# Designing a minibinder for a PqqD family protein

The target is a bacterial PqqD family protein.

Target sequence: MKPSFLFRLTMDSQPNFKIQLTETLSLTEMDGRLVIFSKQTGDFFGLNESAGFFLKLLLENDFEKSLSLATKEFEVPEKVLRQDFLELIDELANKKLIKKIPL

Starting binder: MKIKEIAEKAYEKLLEEFKNGGYNKPFSIDKNGDVTIFNAGPDRYKEKELSDEEIKKLVDSIIKLYAEVLEEVLEEEEEEEEQ

Predicted starting complex, target first:
Amino acid sequence: MKPSFLFRLTMDSQPNFKIQLTETLSLTEMDGRLVIFSKQTGDFFGLNESAGFFLKLLLENDFEKSLSLATKEFEVPEKVLRQDFLELIDELANKKLIKKIPL
Amino acid sequence: MKIKEIAEKAYEKLLEEFKNGGYNKPFSIDKNGDVTIFNAGPDRYKEKELSDEEIKKLVDSIIKLYAEVLEEVLEEEEEEEEQ
């Protein structure tokens, strides 16, 4: 019997999800950067190149697949990318630009 | 005030922030022209280094689009304004 089995289950169980843009957004690309405008709030958002790359992946894939694809693009540890992805997603969600959809 | 003044406020702040490396971070501009640079998200990956001239071109493009979008938001408010 493995005494650490319950411990690993709790540490490894992170929910997967996908995102959707809210219906009131305009998305524009300029010079390799994504720009997002919300007509509802009047807020204008510009992403750096790396954030735009992540968002494009998230619009086509769930979070875990998007993260896996991003680790192939950048020479950065997966845990660092995961934290940065989650921070970006949380900011976009707090600004009502995206919705998180649990899977 | 006026769209031109709001856009100029945003331009000056965004240019200042981008010259200090802020182009490697996400940002927002609200409808009052207040710029925020986010410390969250992927800002530690190798981004392309931009010259001062490239930064000015980028900021000019961003603010031009911002002003166009802001004009749409404020258009109905201006129609109701007294002369």
């Amino acid at each position: 019997m493995k005494p650490s089995f319950l411990f690993r289950l709790t540490m490894d169980s992170q929910p997967n999800f996908k995102i959707q843009l809210t219906e009131t957004l305009s998305l524009t690309e300029m010079d390799g950067r994504l720009v997002i405008f919300s007509k509802q709030t009047g807020d204008f958002f510009g992403l750096n190149e790396s954030a735009g790359f992540f968002l494009k992946l998230l619009l086509e894939n769930d979070f875990e697949k998007s993260l896996s694809l991003a680790t192939k693009e950048f020479e950065v540890p997966e845990k660092v990318l995961r934290q940065d992805f989650l921070e970006l997603i949380d900011e976009l969600a707090n600004k009502k630009l995206i919705k998180k959809i649990p899977l | 005030m006026k769209i031109k003044e709001i856009a100029e406020k945003a331009y000056e702040k965004l240019l200042e922030e981008f010259k200090n490396g802020g182009y490697n971070k996400p940002f927002s501009i609200d409808k009052n022209g207040d710029v925020t640079i986010f410390n969250a998200g992927p800002d530690r990956y190798k981004e392309k280094e931009l010259s001062d001239e490239e930064i000015k071109k980028l900021v000019d493009s961003i603010i031009k689009l911002y002003a166009e979008v802001l004009e749409e938001v404020l258009e109905e408010e201006e129609e109701e304004e007294e002369q």

All structures and binding effects described here are computed predictions, and none has been measured.

## The binder's first strand and its neighbours

What does F27L/Y45L do? Binder F27 lies against target F44 and G46, while binder Y45 hydrogen-bonds to target D84 and nestles among S50, F54, F74, V76 and L81.

Prediction: Predicted affinity decreases. L27 keeps the backbone hydrogen bond to target G46 but loses F44, and L45 reaches only target S50 and F74. Leucine probably fills these sites less well, and it has no hydroxyl to offer D84.

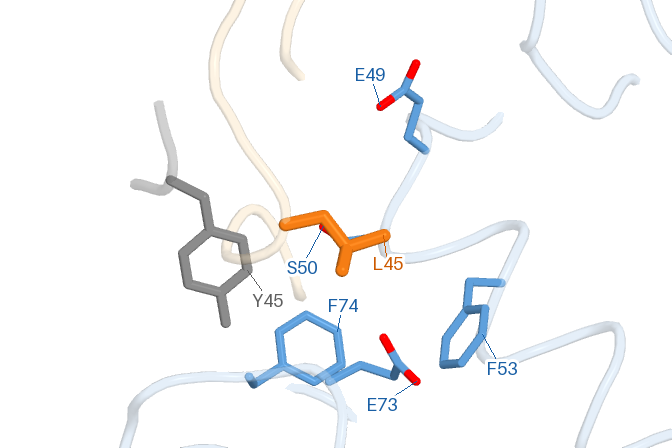
Y45L near target S50 and F74, with the old side chain gray, the new one orange and target residues blue. Here and below, any dashes link polar atoms that lie close in one sampled model; some don't hold up in repeat predictions, and the text doesn't count them.

How does F27R/L58N/L65K fare? Besides F27, it replaces binder helix residues L58, which touches target R33, and L65, which meets target T28, V35 and F44.

Prediction: The variant scores far below the starting design. Its position on the target is too uncertain to assign contacts. Making three hydrophobic side chains polar or charged may disrupt the interface, the binder's fold or both.

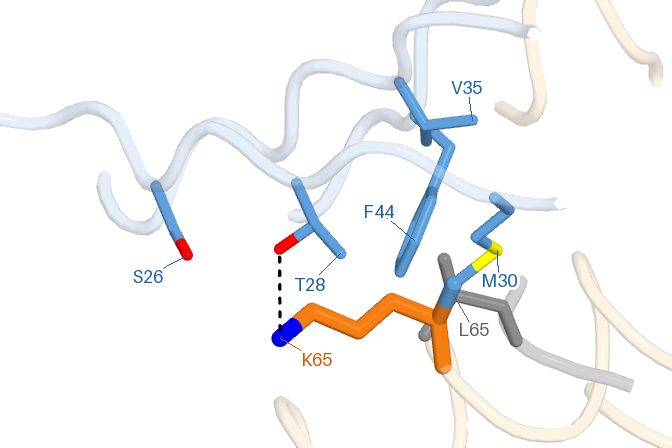
L65K with target T28, M30, V35 and F44.

What follows from S28M/P42E? Binder strand residue S28 touches target F45, and binder loop residue P42 rests against target S50, A51 and F54.

Prediction: Predicted affinity is essentially unchanged. M28 keeps target F45 and adds D43, while E42 makes no lasting contact. Either both positions are tolerant, or a gain offsets a loss.

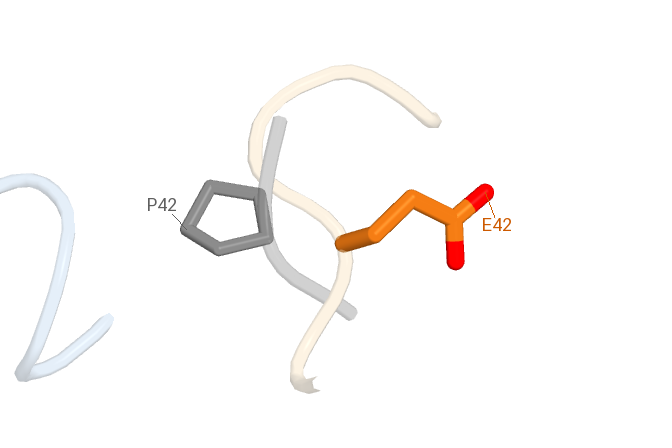
P42E, with no target residue close enough to be drawn.

What is the effect of K25R/F38H/R44Y? Binder K25 grazes target N48, and binder F38 contacts target F45, E91 and K95. Binder R44 touches target V80 and forms a salt bridge with D84.

Prediction: The predicted effect is about neutral. R25 makes a backbone hydrogen bond to target R33, and H38 falls out of contact. Y44 hydrogen-bonds to target D84 and meets F54, F74, V76 and L81, which may compensate for the lost salt bridge.

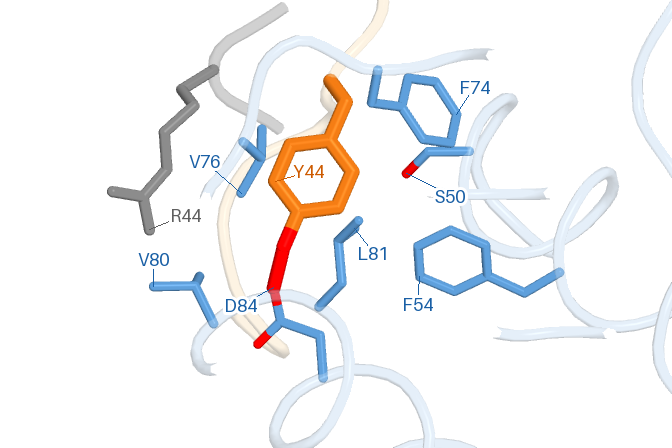
R44Y with target F54, F74, V76, L81 and D84.

Where does F27L/L65Y land? Both original binder side chains touch target F44, with F27 also meeting G46, and L65 meeting T28 and V35.

Prediction: It scores below the starting design. L27 retains its partners and Y65 adds target M30, though binder L58 loses target R33. These contacts do not clearly explain the decline.

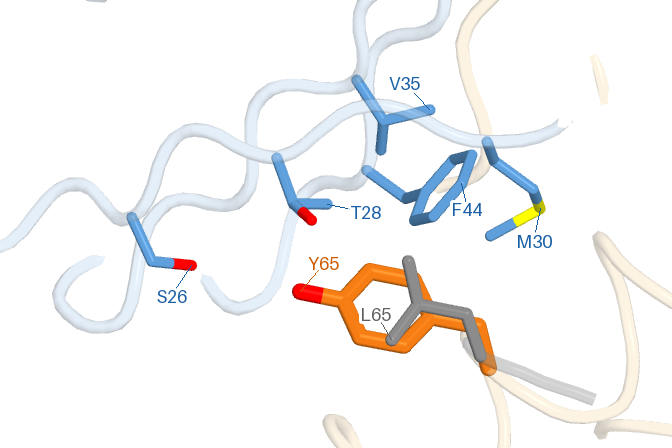
L65Y with target T28, M30, V35 and F44.

What about F27L/L58M? Here the substitution beside target F44 and G46 is paired with one at binder L58, which leans on target R33.

Prediction: Predicted affinity is lower. L27 again keeps its partners, M58 only brushes target R33, and binder P42 and Y45 lose target F54. Every variant with F27L so far has declined, suggesting that an aromatic ring suits this position, although F27L is never tested alone.

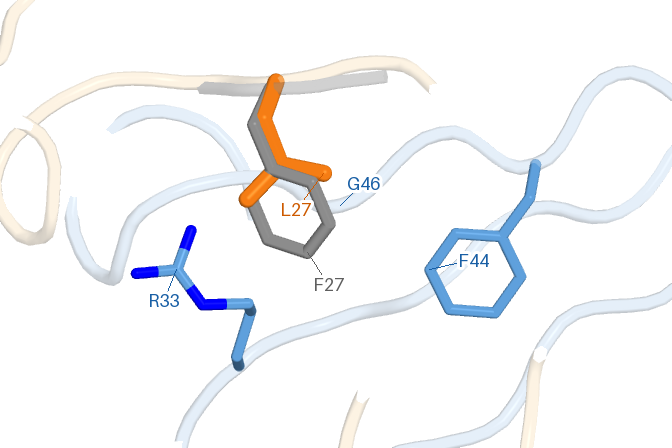
F27L with target R33, F44 and G46.

## The loop facing the target's helices

What does S28A/A40P/G41L do? Binder S28 touches target F45. In the loop, binder A40 just reaches target E87, and binder G41 skims target D84, E87 and L88.

Prediction: Predicted affinity increases, and this becomes the best design so far. A28 keeps target F45, and P40 meets target L88 and E91. L41 settles against target S50, A51, F54 and D84, taking over A51 and F54 from binder P42. Leucine plausibly buries more nonpolar surface while proline stiffens the loop, but their shares cannot be separated. All three substitutions carry forward.

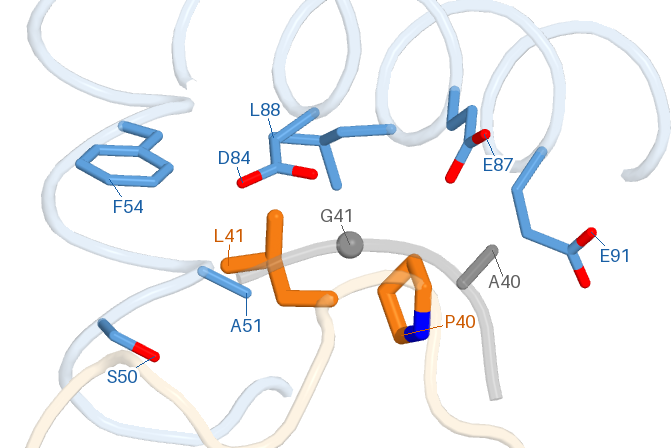
G41L and A40P with target S50, A51, F54, D84, L88 and E91.

How does I29K/R44F/E47D compare? Binder I29 touches target F44 and pairs with its backbone. Binder R44 meets target V76 and V80 and bridges to D84, while binder E47 hydrogen-bonds to target N48, E49 and S50.

Prediction: The predicted effect is strongly negative, and the complex cannot be modelled reliably. Possible causes include a charge beside target F44, a ring unable to hydrogen-bond to D84, and an acid too short for the bonds E47 makes.

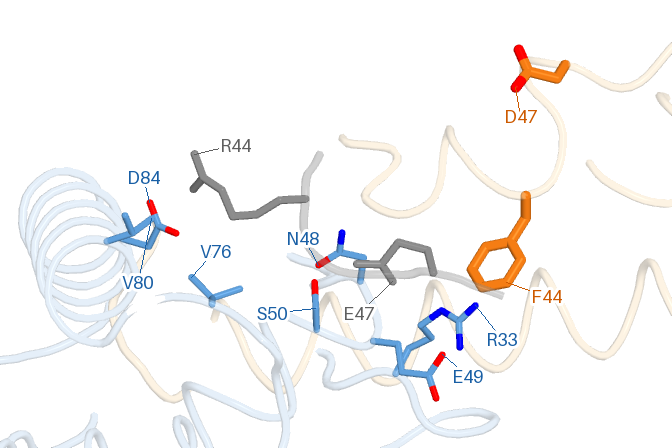
E47D and R44F with target N48, E49, S50, V76, V80 and D84.

What follows from F38H/E47Y? Binder F38 lies against target F45, E91 and K95, and binder E47 hydrogen-bonds along target N48 to S50.

Prediction: This variant scores below the best design so far. H38 barely reaches target K95, Y47 keeps only a hydrogen bond to target N48, and binder I62 loses target F44. Since F38H appeared earlier in a neutral variant, suspicion leans toward E47Y, whose ring probably cannot replace a carboxylate accepting backbone hydrogen bonds.

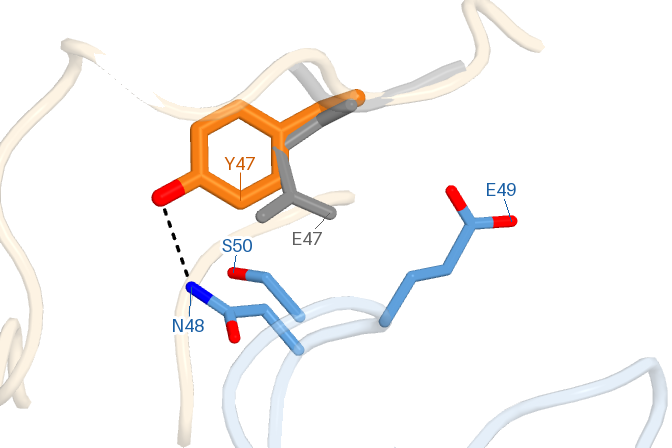
E47Y with target N48, E49 and S50.

What is the effect of F38D/Y45P/V73P? Binder F38 contacts target F45, E91 and K95. Binder Y45 meets target F54, F74 and L81 and hydrogen-bonds to D84, while binder helix residue V73 touches target K39 and T41.

Prediction: Predicted affinity decreases sharply. D38 gains a salt bridge with target K95, but P45 loses hold of the target and P73 retains only K39. One ion pair apparently cannot make up for two aromatic rings, and proline may also distort the helix.

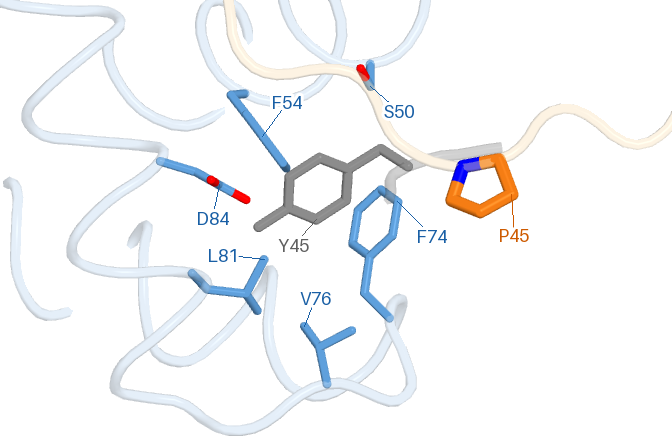
Y45P with target F54, F74, V76, L81 and D84.

Where does L41D/E47R/L58I land? Binder L41 sits against target S50, A51, F54 and D84, and binder E47 bonds to target N48, E49 and S50. Binder L58 now only grazes target M30 and D31.

Prediction: It scores far below the best design so far. Neither D41 nor R47 keeps a stable contact, and I58 merely brushes target D31. Aspartate likely suits neither the ring of target F54 nor the charge of D84, and arginine cannot accept hydrogen bonds as glutamate does.

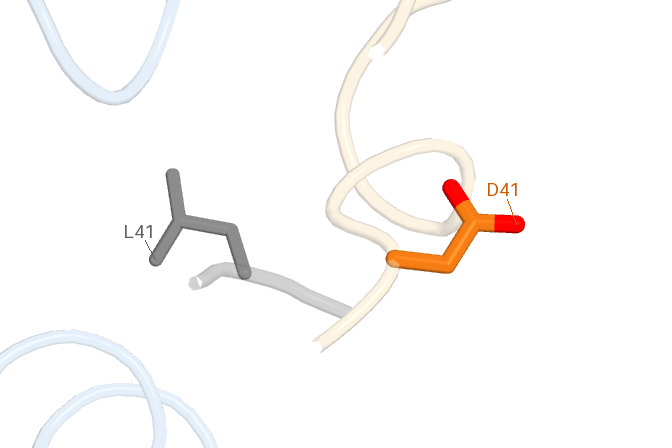
L41D, with no target residue near enough to be drawn.

## The binder's second helix and surrounding contacts

What does R44V/Y66H/E72D do? Binder R44 touches target V76 and V80 and pairs with D84. In the binder helix, Y66 contacts target F44, and E72 forms a salt bridge with target K39.

Prediction: The predicted effect is negative. H66 keeps target F44, but V44 scarcely reaches target V76 and D72 disengages. Both salt bridges disappear, probably because valine is uncharged and aspartate too short.

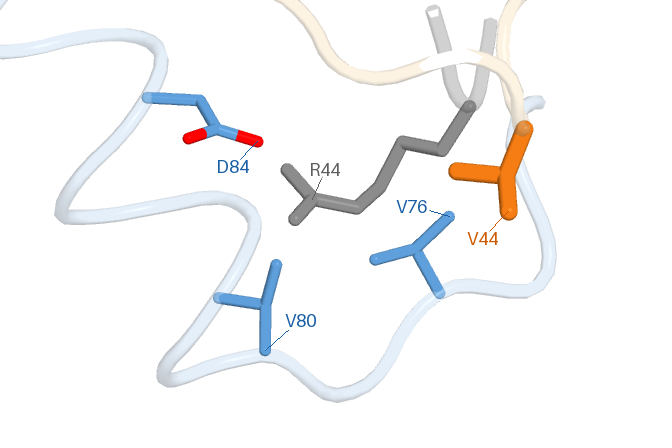
R44V with target V76, V80 and D84.

How does L41G/S61A/V73I fare? Binder L41 covers target S50, A51, F54 and D84, binder S61 touches target M30, and binder V73 meets target K39 and T41.

Prediction: Predicted affinity is lower. G41 loses the leucine's contacts, and neighbouring P40 loses target L88 and E91. A61 only skims target M30, while I73 shifts to target F37. The decline fits a useful role for L41, without isolating it.

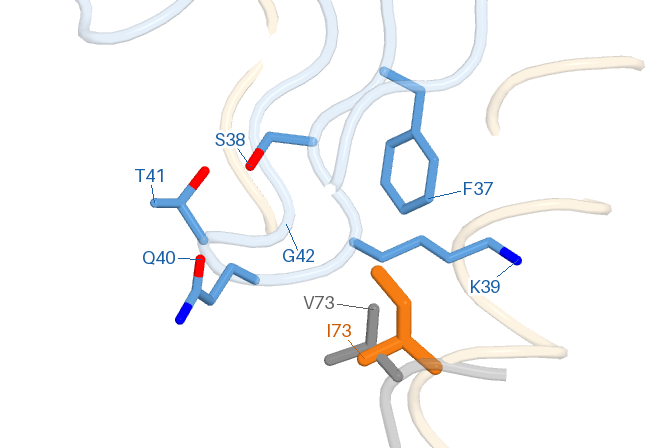
V73I with target F37, K39 and T41.

What about F27R/K31S/L58N? Binder F27 lies along target F44, F45 and G46. Binder K31 lightly touches target T41 and G42, as binder L58 does target M30 and D31.

Prediction: Predicted affinity decreases steeply, and no dependable binding arrangement emerges. F27R is a plausible cause, since it puts a charge beside aromatic rings. However, L58N accompanies it both times and could matter to the binder's fold.

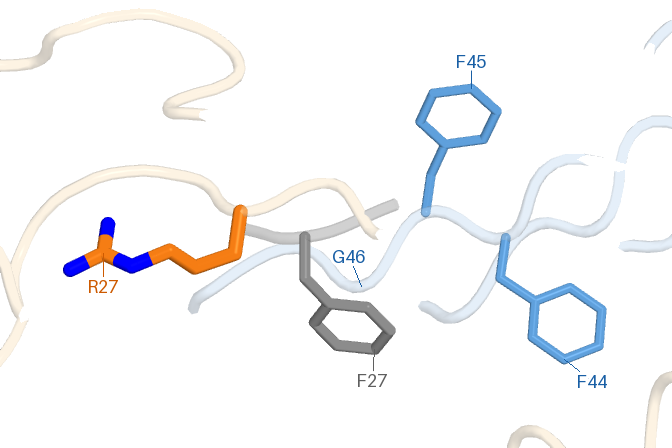
F27R with target F44, F45 and G46.

What follows from L50M/L65A? Binder loop residue L50 grazes target R33, while binder L65 contacts target M30 and F44.

Prediction: The variant scores below the best design so far. Both new residues keep the same partners, but binder S61 loses target M30, and binder E47 loses its bonds to the backbone of target E49 and S50. Alanine may fill the space less well, although the cause is unclear.

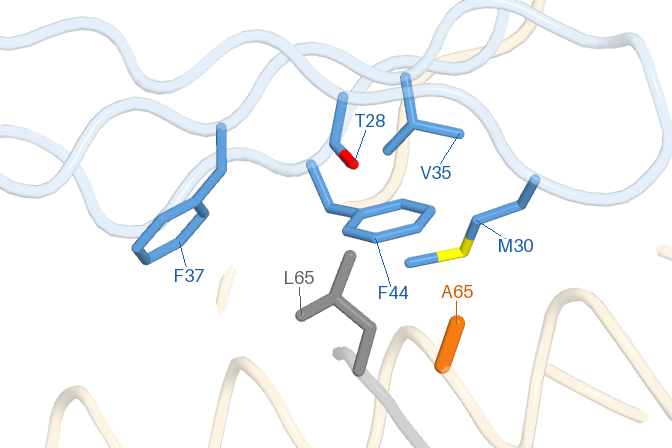
L65A with target M30, V35 and F44.

What is the effect of P26G/V69L? Binder strand residue P26 touches target L47 and N48, and binder V69 meets target F37, K39 and F44.

Prediction: The predicted effect is positive, and both substitutions are kept. G26 makes only slight contact, but neighbouring K25 gains a backbone hydrogen bond with target N48. L69 lies against target F37 and F44. Glycine may let the strand pairing extend, and leucine may fit the two rings better. The gain comes even though binder P40 loses target L88 and E91.

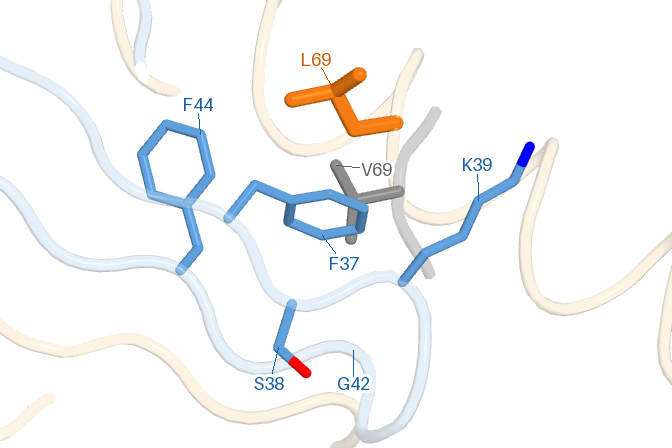
V69L with target F37, K39 and F44.

## What this target wants from a binder

The best design overall carries P26G/S28A/A40P/G41L/V69L. It scores far above the starting design, and its interface is modelled with confidence.

Final binder: MKIKEIAEKAYEKLLEEFKNGGYNKGFAIDKNGDVTIFNPLPDRYKEKELSDEEIKKLVDSIIKLYAELLEEVLEEEEEEEEQ

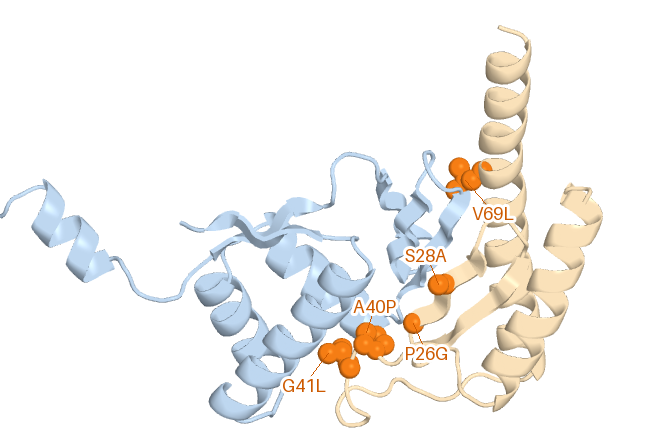
The whole final complex, with the target pale blue, the binder pale orange and side chains that differ from the start as orange spheres.

The predictions favor a binder strand whose positions 25, 27 and 29 pair with the backbone of target N48, G46 and F44. Phenylalanine suits position 27 and isoleucine 29, while small residues are accommodated at 26 and 28. On the binder helix, I62, L65, Y66 and L69 surround target F44, with leucine preferred at 65.

In the binder loop, the predictions favor leucine at 41 and tyrosine at 45, both against target F54. Position 44 appears to need a side chain that can bond to target D84, such as arginine or possibly tyrosine. Glutamate at 47 suits the backbone of target E49 and S50.

Because substitutions come in groups, these preferences remain inferences. The predictions argue against charges at binder positions 27, 29, 41 and 65, against replacing Y45 or E47, and against proline at helix position 73.